User: What is the target, and where does the binder sit on it?

Model: The target is BolA, a bacterial DNA-binding transcriptional regulator. The binder, a nanobody, covers a helical stretch and the neighboring strands. All structures here are modeled, so every effect on binding is a prediction rather than a measurement.

User: Here is the target sequence: MIKDKIEEKLKTEISSRFVEVINESPNHNVPDGAESHFKVTVVSDEFENLRPVQRHQLIYKVLSDEMKLIHAIAIHPFTKTEWESNNQSSSDSPDCLGGSS

And the starting nanobody: DVQLVESGGGLVQAGGSLRLSCAASGFTSSNALMYWGRQAPGKGREWVSGIDLEEGDIAYASSVKGRFTISRDNAKNTLYLQMNNLKPEDTALYYCARIDYDSDGLLYWGQGTQVTVSS

Modelled complex:
């Protein structure tokens, strides 16, 4: 599954404290079981000295094979400090911001 | 509707130059990052160059640094990639992409424009 490959690569190739990958495809006009829309959260100390463009460059480099298979991805690269300020414990459910489509 | 439309691709001899354009429409925020990616047959998508539209920070992949120049015209909502000293290895479908931080960091892709560099 593409979701599992994304999660595995981010955990393996980035020194990450937390990785969450959510398949958001069911919220769009796509076939059931599609894996085309993802939301990714990565918390890593490797981002401490990187500006946003560099954080996205790093994640894209890690996921270069998977990027060709997906249509849309939301990437949230946090440091530990940023994560604690923004969301100290992410919920286990995807009851996040975005309203129903 | 949001839309990204790439243009400027074509066939060019090695050592030549091309300038790609990406027209962006339907976006309401400047809190965004834009970049060029490319995909050659049998390879994954390669991140080529990006620019933060608000801060102006620029990054290049090592494979294109010194040969490619990213720029933008915010008044026209257009991103450019000036490609100089082209090599056969630069042959790829070039995609424009945008990440809107105000829209939960969602990445949008264009359809791409083909660049073919002959030896």
């Amino acid at each position: 599954m593409i979701k599992d490959k994304i999660e595995e690569k981010l955990k393996t190739e980035i020194s990450s404290r937390f990785v969450e990958v959510i398949n958001e495809s069911p919220n769009h006009n796509v076939p059931d079981g599609a894996e085309s829309h993802f939301k990714v959260t990565v918390v890593s100390d490797e981002f401490e000295n990187l500006r946003p463009v560099q954080r996205h460059q790093l994640i894209y480099k890690v996921l270069s094979d998977e990027m060709k298979l997906i249509h849309a991805i939301a990437i949230h690269p946090f440091t530990k400090t940023e994560w604690e300020s923004n969301n100290q414990s992410s919920s286990d459910s995807p009851d996040c911001l975005g309203g129903s489509s | 509707d949001v839309q990204l439309v790439e243009s400027g691709g074509g066939l060019v001899q090695a050592g030549g130059s091309l300038r790609l354009s990406c027209a962006a429409s339907g976006f309401t925020s400047s809190n965004a990052l834009m970049y060029w990616g490319r995909q050659a047959p049998g390879k994954g998508r390669e991140w080529v160059s990006g620019i933060d539209l608000e801060e102006g920070d620029i990054a290049y992949a090592s494979s294109v640094k010194g040969r490619f120049t990213i720029s933008r015209d915010n008044a026209k909502n257009t991103l450019y990639l000036q490609m100089n000293n082209l090599k056969p290895e630069d042959t790829a479908l070039y995609y424009c992409a945008r990440i809107d931080y105000d829209s939960d960091g969602l990445l949008y892709w264009g359809q791409g424009t083909q660049v073919t560099v002959s030896s």

How do they meet?

Model: With each chain numbered sequentially, binder L33, Y35, W47, A59 and I99 lie against the target helix carrying V53, H56, Q57 and Y60. Binder L107 pairs backbones with target I73, while binder D57 and D104 form salt bridges with target R51 and K39, respectively.

User: What does the binder replacement D104I do in the first round?

Model: Computed binding goes down. The CDR3 aspartate pairs with target K39 and makes a backbone hydrogen bond to target H76. Isoleucine cannot supply that charge, which may be why the variant has no reliable pose.

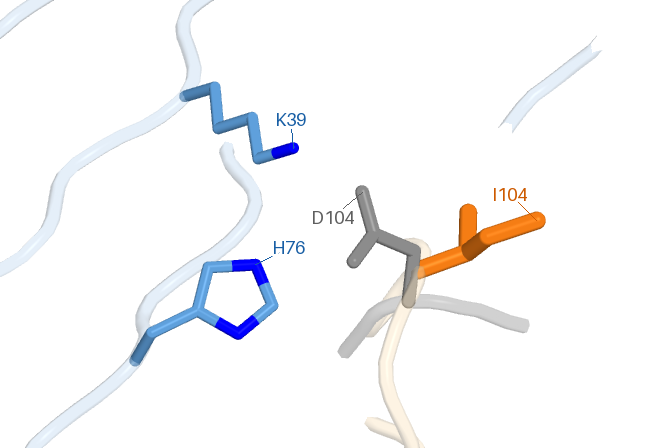
D104I is overlaid on the earlier pose near target K39 and H76, with the old side chain gray, the new one orange and target residues blue. The close-ups each come from a single predicted structure, whose polar contacts are dashed; the text follows the consensus of the predictions, so the two can differ.

User: What about G105A?

Model: Predicted binding is about unchanged. The CDR3 glycine only grazes target I73 through H76, whereas alanine forms a backbone hydrogen bond with target I75. The methyl group seems tolerated, but the bond brings no clear benefit, so glycine stays.

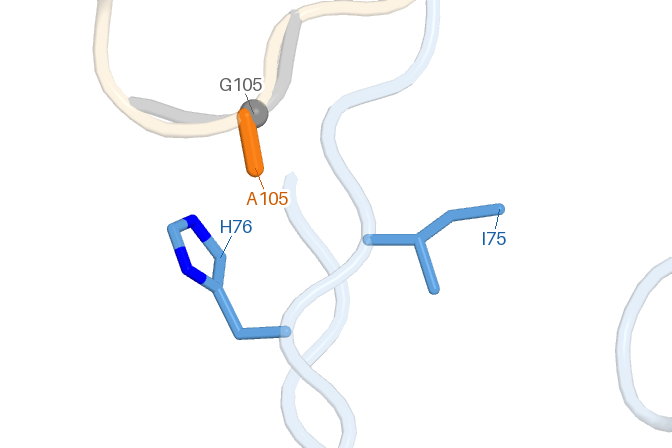
G105A is shown beside target I75 and H76.

User: And Y101D, also in CDR3?

Model: Computed binding holds roughly level. Tyrosine brushes target P52 and H56, and aspartate makes no lasting contact, suggesting that those light touches matter little here. The starting sequence remains the best design so far.

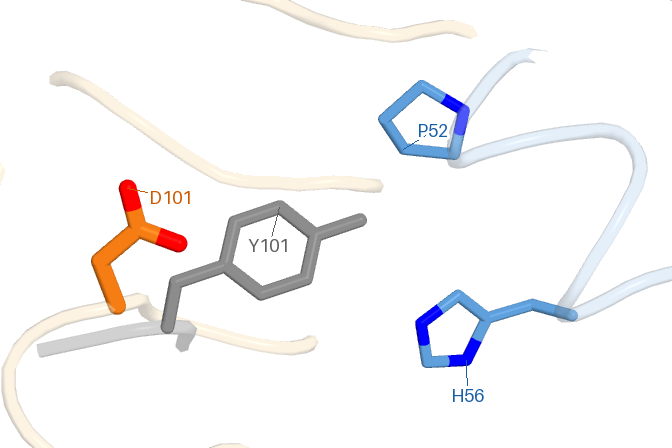
Y101D is shown near target P52 and H56.

User: How does G50F fare?

Model: It is expected to hurt badly. This CDR2 glycine lies just within reach of target V53, and with phenylalanine no dependable pose emerges. There may be no room for a ring there.

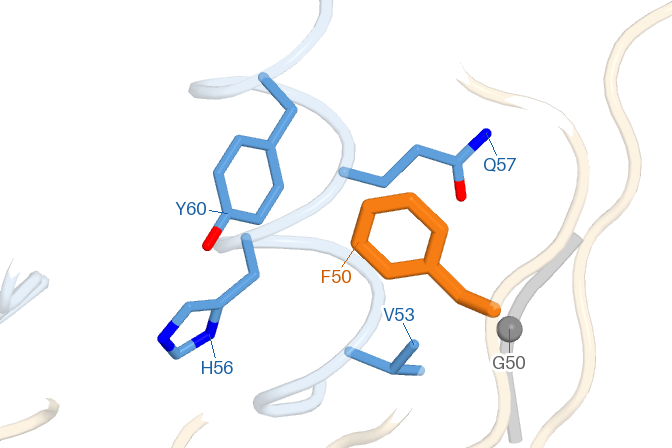
G50F appears with target V53, H56, Q57 and Y60.

User: What happens with L33V?

Model: Computed binding falls. In CDR1, leucine rests against target V53 and H56, while the valine variant cannot be placed with confidence. Both are hydrophobic, so leucine's longer reach probably matters.

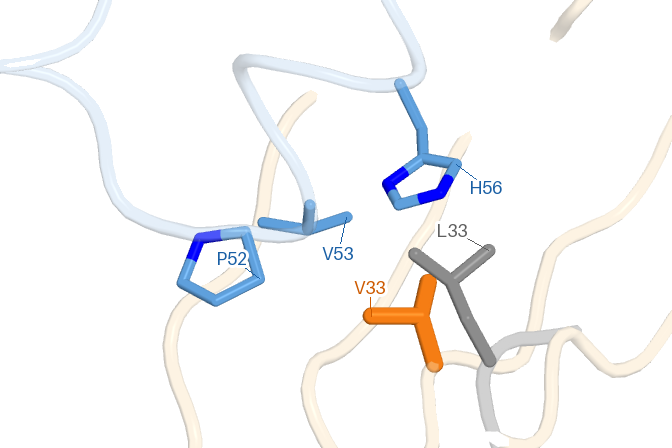
L33V is shown with target P52, V53 and H56.

User: What does E54R do?

Model: This replacement is expected to help, and it joins the best design so far. The CDR2 glutamate has no stable target contact. Arginine skims target P52, and binder W109 gains contact with target I70. Removing a negative charge from an acidic loop might contribute, but the contacts offer no clear explanation.

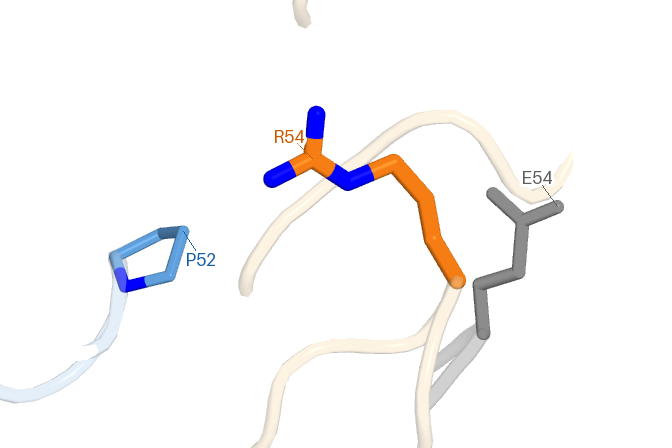
E54R is shown near target P52.

User: On that background, what about A59I?

Model: Computed binding goes down. The CDR2 alanine sits against target V53, and isoleucine keeps that contact while reaching target Q54. Binder W47 also meets target H56. The added contact does not pay, perhaps because a branched side chain fits awkwardly against the helix.

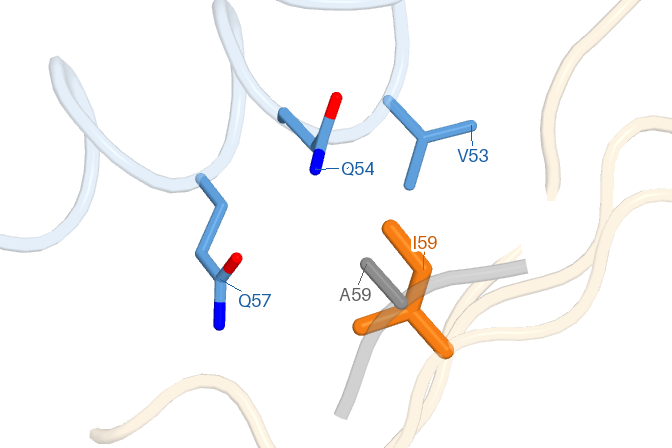
A59I appears beside target V53, Q54 and Q57.

User: And I99E?

Model: It is expected to hurt. In CDR3, isoleucine's packing against target H56 gives way to a hydrogen bond. Binder Y35 moves its contact from target Y60 to H56, and binder D104 loses its bond to target H76. The new polar contacts apparently fail to repay the lost packing.

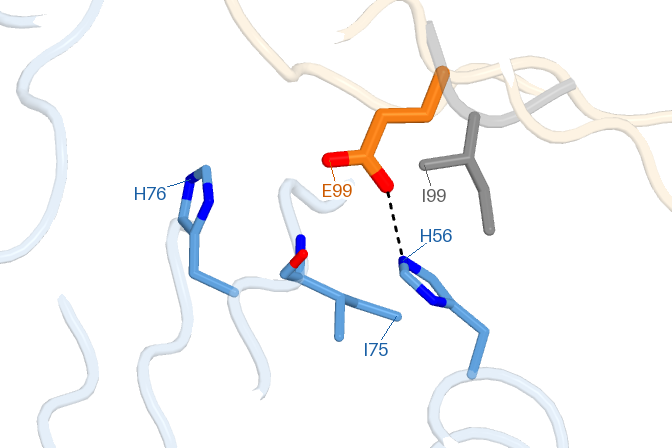
I99E is shown with target H56, I75 and H76.

User: How does the round with D52F turn out?

Model: Computed binding drops. The CDR2 aspartate hardly reaches target P52, whereas phenylalanine presses on P52 and V53. However, the pose shifts: binder R45 loses target S64 and M67, and binder D104 loses its salt bridge to target K39. The local gain seems to cost more elsewhere.

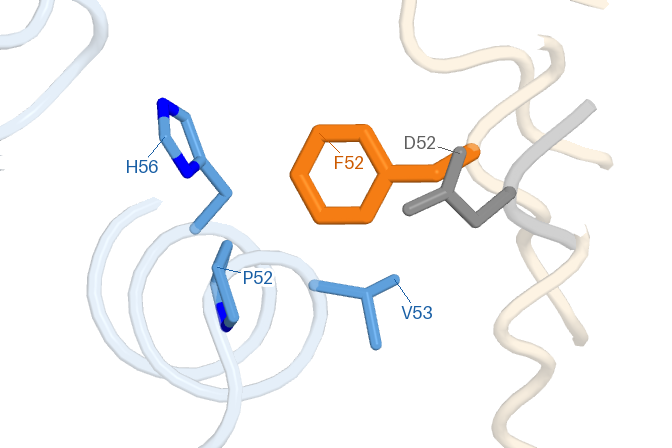
D52F appears with target P52, V53 and H56.

User: What about D57Q?

Model: That is expected to hurt. Glutamine in this CDR2 position still lies against target R51 but cannot form aspartate's salt bridge. Losing the charge is the likely cost, despite a new hydrogen bond from binder Y95 to target Y60.

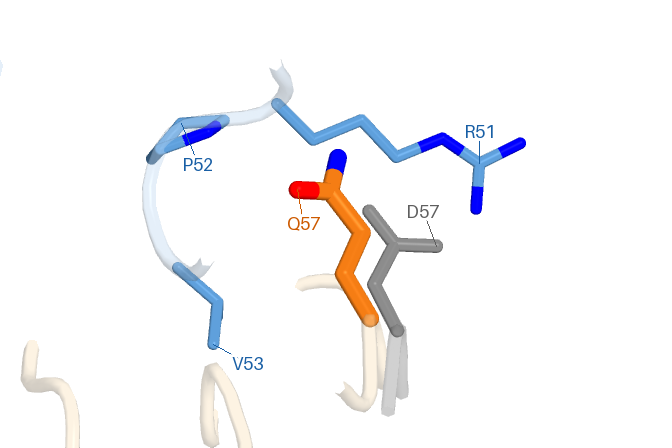
D57Q is shown beside target R51, P52 and V53.

User: What does L106I do?

Model: Computed binding goes down. Both isomers only brush target A72, I73 and A74, but nearby binder D104 loses its salt bridge with target K39. Branching closer to the backbone may alter how CDR3 sits.

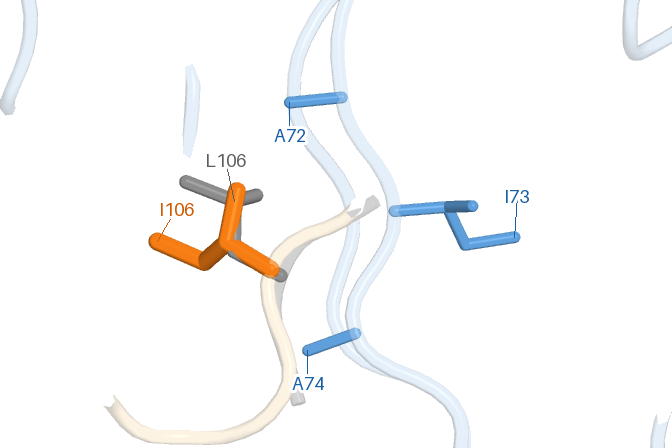
L106I is shown along target A72, I73 and A74.

User: And G50S?

Model: Computed binding falls sharply. Glycine's light touch on target V53 gives way to a complex with no trustworthy pose. Since small serine fares like bulky phenylalanine, the position may need glycine's lack of a side chain or its backbone freedom.

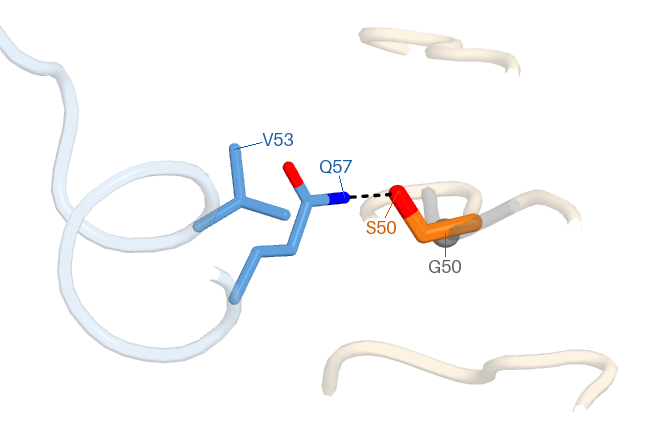
G50S appears near target V53 and Q57.

User: How about E55W?

Model: It is expected to hurt. In the best design so far, this CDR2 glutamate forms a salt bridge with target R51, while tryptophan finds no steady partner. New hydrogen bonds from binder Y95 and D104 to target Y60 and H76, respectively, apparently do not compensate.

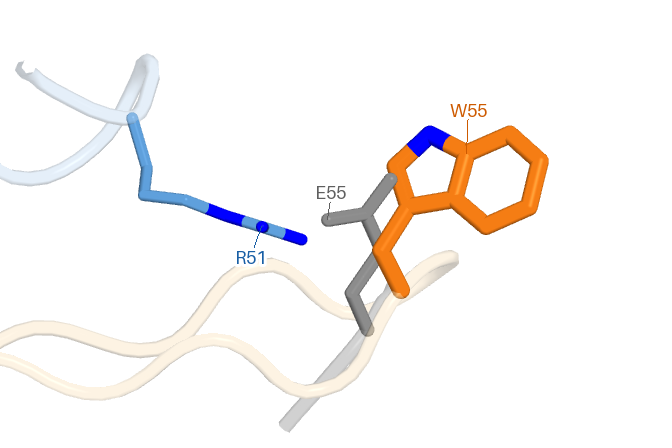
E55W is shown with target R51.

User: What happens with Y101G?

Model: Computed binding declines. In this background, tyrosine hydrogen-bonds to target H56. Glycine loses that bond, and binder A59 leaves target V53, although binder W109 gains target A72. Aspartate was tolerated earlier without steady contact, so extra loop flexibility may be part of the cost.

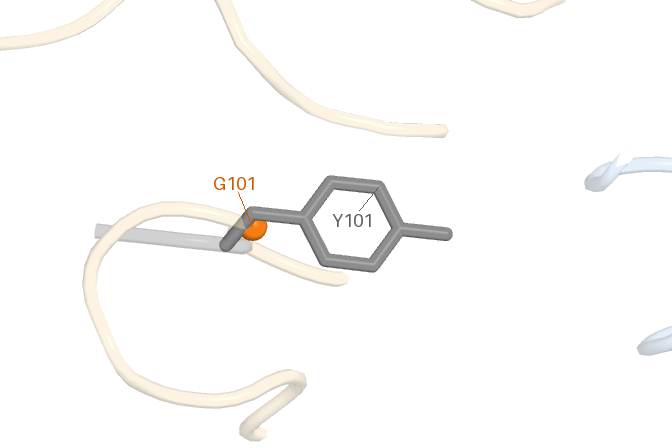
Y101G is shown with the old binder overlaid on the new pose and no target residue close enough to draw.

User: And D57E?

Model: Computed binding goes up, and E57 is carried forward with R54. Glutamate stays against target R51, though without the salt bridge, and now touches target V53 and hydrogen-bonds to the backbone of V53 and Q54. Binder Q39 gains target K68, while binder A59 loses target V53. The longer acid plausibly reaches exposed backbone NH groups at the start of the helix. Glutamine has similar length, so charge seems to matter too.

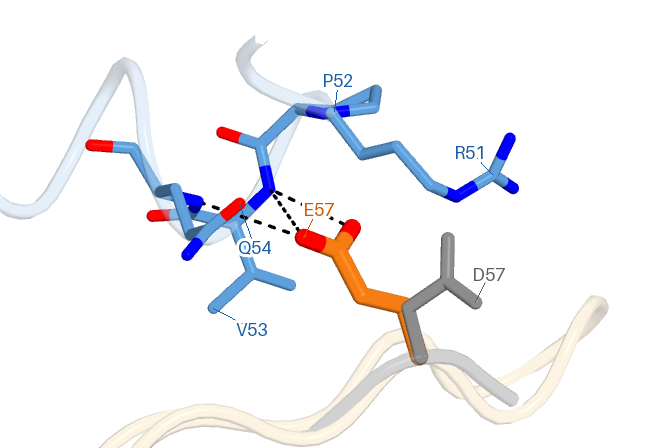
D57E appears with target R51, P52, V53 and Q54.

User: What does L107E do?

Model: It is expected to help, so it enters the best design so far. Like leucine, glutamate in this CDR3 position lies against target I73 and pairs backbones with it. Elsewhere, binder W109 gains target M67 and A72, and binder Y60 makes a backbone hydrogen bond to target Q57. The benefit may come from better overall seating, since the local contacts are unchanged.

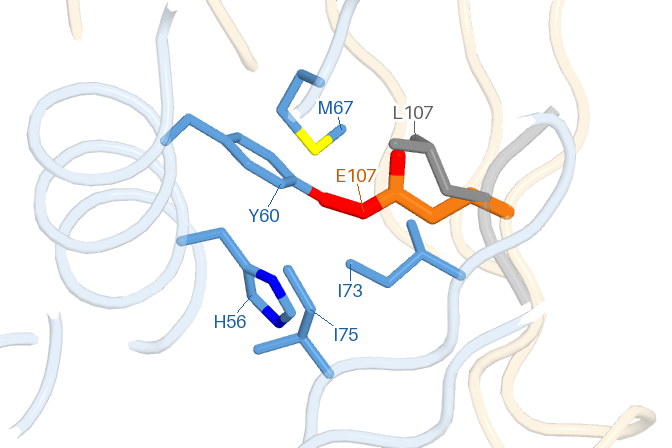
L107E is shown among target H56, Y60, M67, I73 and I75.

User: What about L106D next door?

Model: Computed binding goes down steeply. Leucine grazes the target strand, whereas aspartate comes close to the like charge of target E24. Backbone bonds from binder E107 to target I73 and from binder R45 to target S64 disappear. Repulsion probably unsettles the interface, despite added contacts with target H56 and R51.

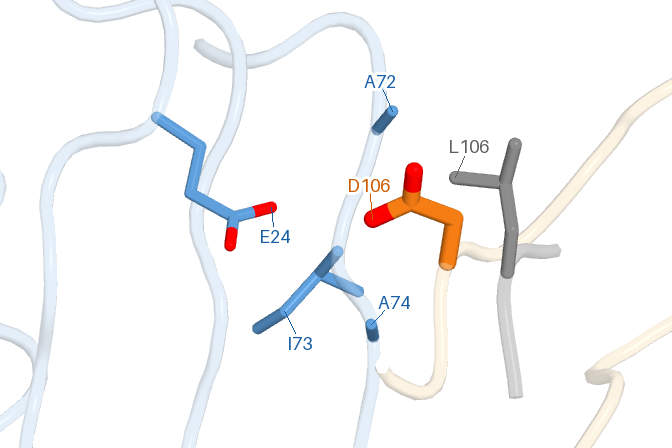
L106D appears near target E24, A72, I73 and A74.

User: How does E55R fare?

Model: It is expected to hurt greatly. The salt bridge to target R51 is lost, and arginine merely skims target P52. Binder E57 also loses its hold on target V53, and binder L33 leaves target P52, though target H56 gains contacts. Together with E55W, this suggests that target R51 favors an acidic partner here.

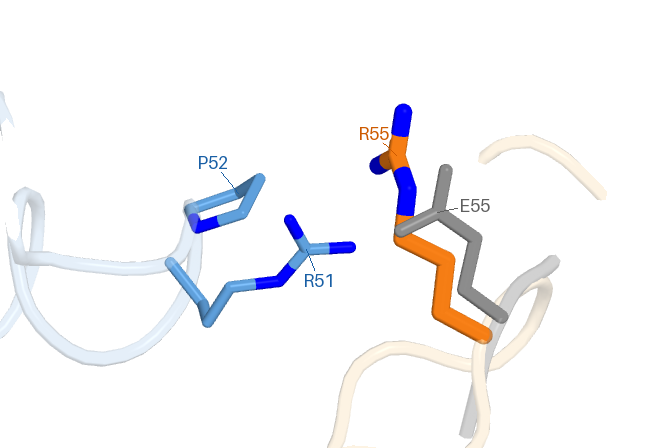
E55R is shown beside target R51 and P52.

User: And Y101S?

Model: Computed binding goes down. Tyrosine lightly touches target P52 and H56, while serine makes no lasting contact. Target H56 loses binder L33 and picks up binder Y35 and E107. That rearrangement may matter, but the direct contacts do not explain why serine costs more than aspartate did earlier.

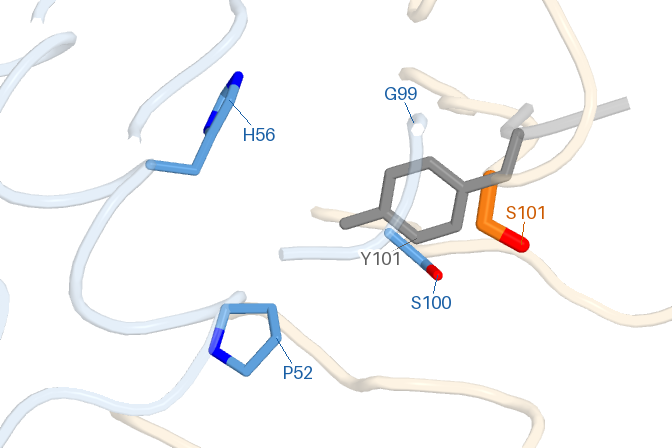
Y101S appears with target P52, H56, G99 and S100.

User: Which design is best overall?

Model: The one combining E54R, D57E and L107E. Its predicted binding is far better than the start's, and its interface is modeled with confidence.

Its sequence is: DVQLVESGGGLVQAGGSLRLSCAASGFTSSNALMYWGRQAPGKGREWVSGIDLREGEIAYASSVKGRFTISRDNAKNTLYLQMNNLKPEDTALYYCARIDYDSDGLEYWGQGTQVTVSS

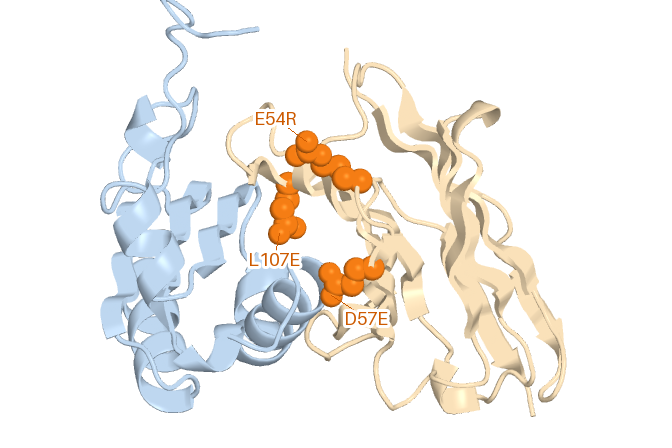
The whole final complex shows the target in pale blue and the binder in pale orange, with side chains that differ from the start as orange spheres.

User: What does this target want from a binder?

Model: The predictions favor hydrophobic and aromatic side chains on the helix, with binder L33, Y35, W47 and I99 covering target V53, H56 and Y60. Around them, they favor well-placed acids: binder E55 for target R51, binder E57 for the backbone at the helix start, and binder D104 for target K39. Along the strand, binder E107 pairs with target I73, and binder W109 packs alongside. Binder R45 holds the helical stretch around target S64, though no round tests the framework residues. Arginine is favored over glutamate at binder position 54, for unclear reasons.

In the binder, the predictions favor keeping G50, a small A59, L106 and Y101, although aspartate is tolerated at 101 in the starting background. They argue against shortening L33, putting a ring at 52, burying a charge at 99, removing the acids that face target R51 and K39, or placing a new acid beside target E24.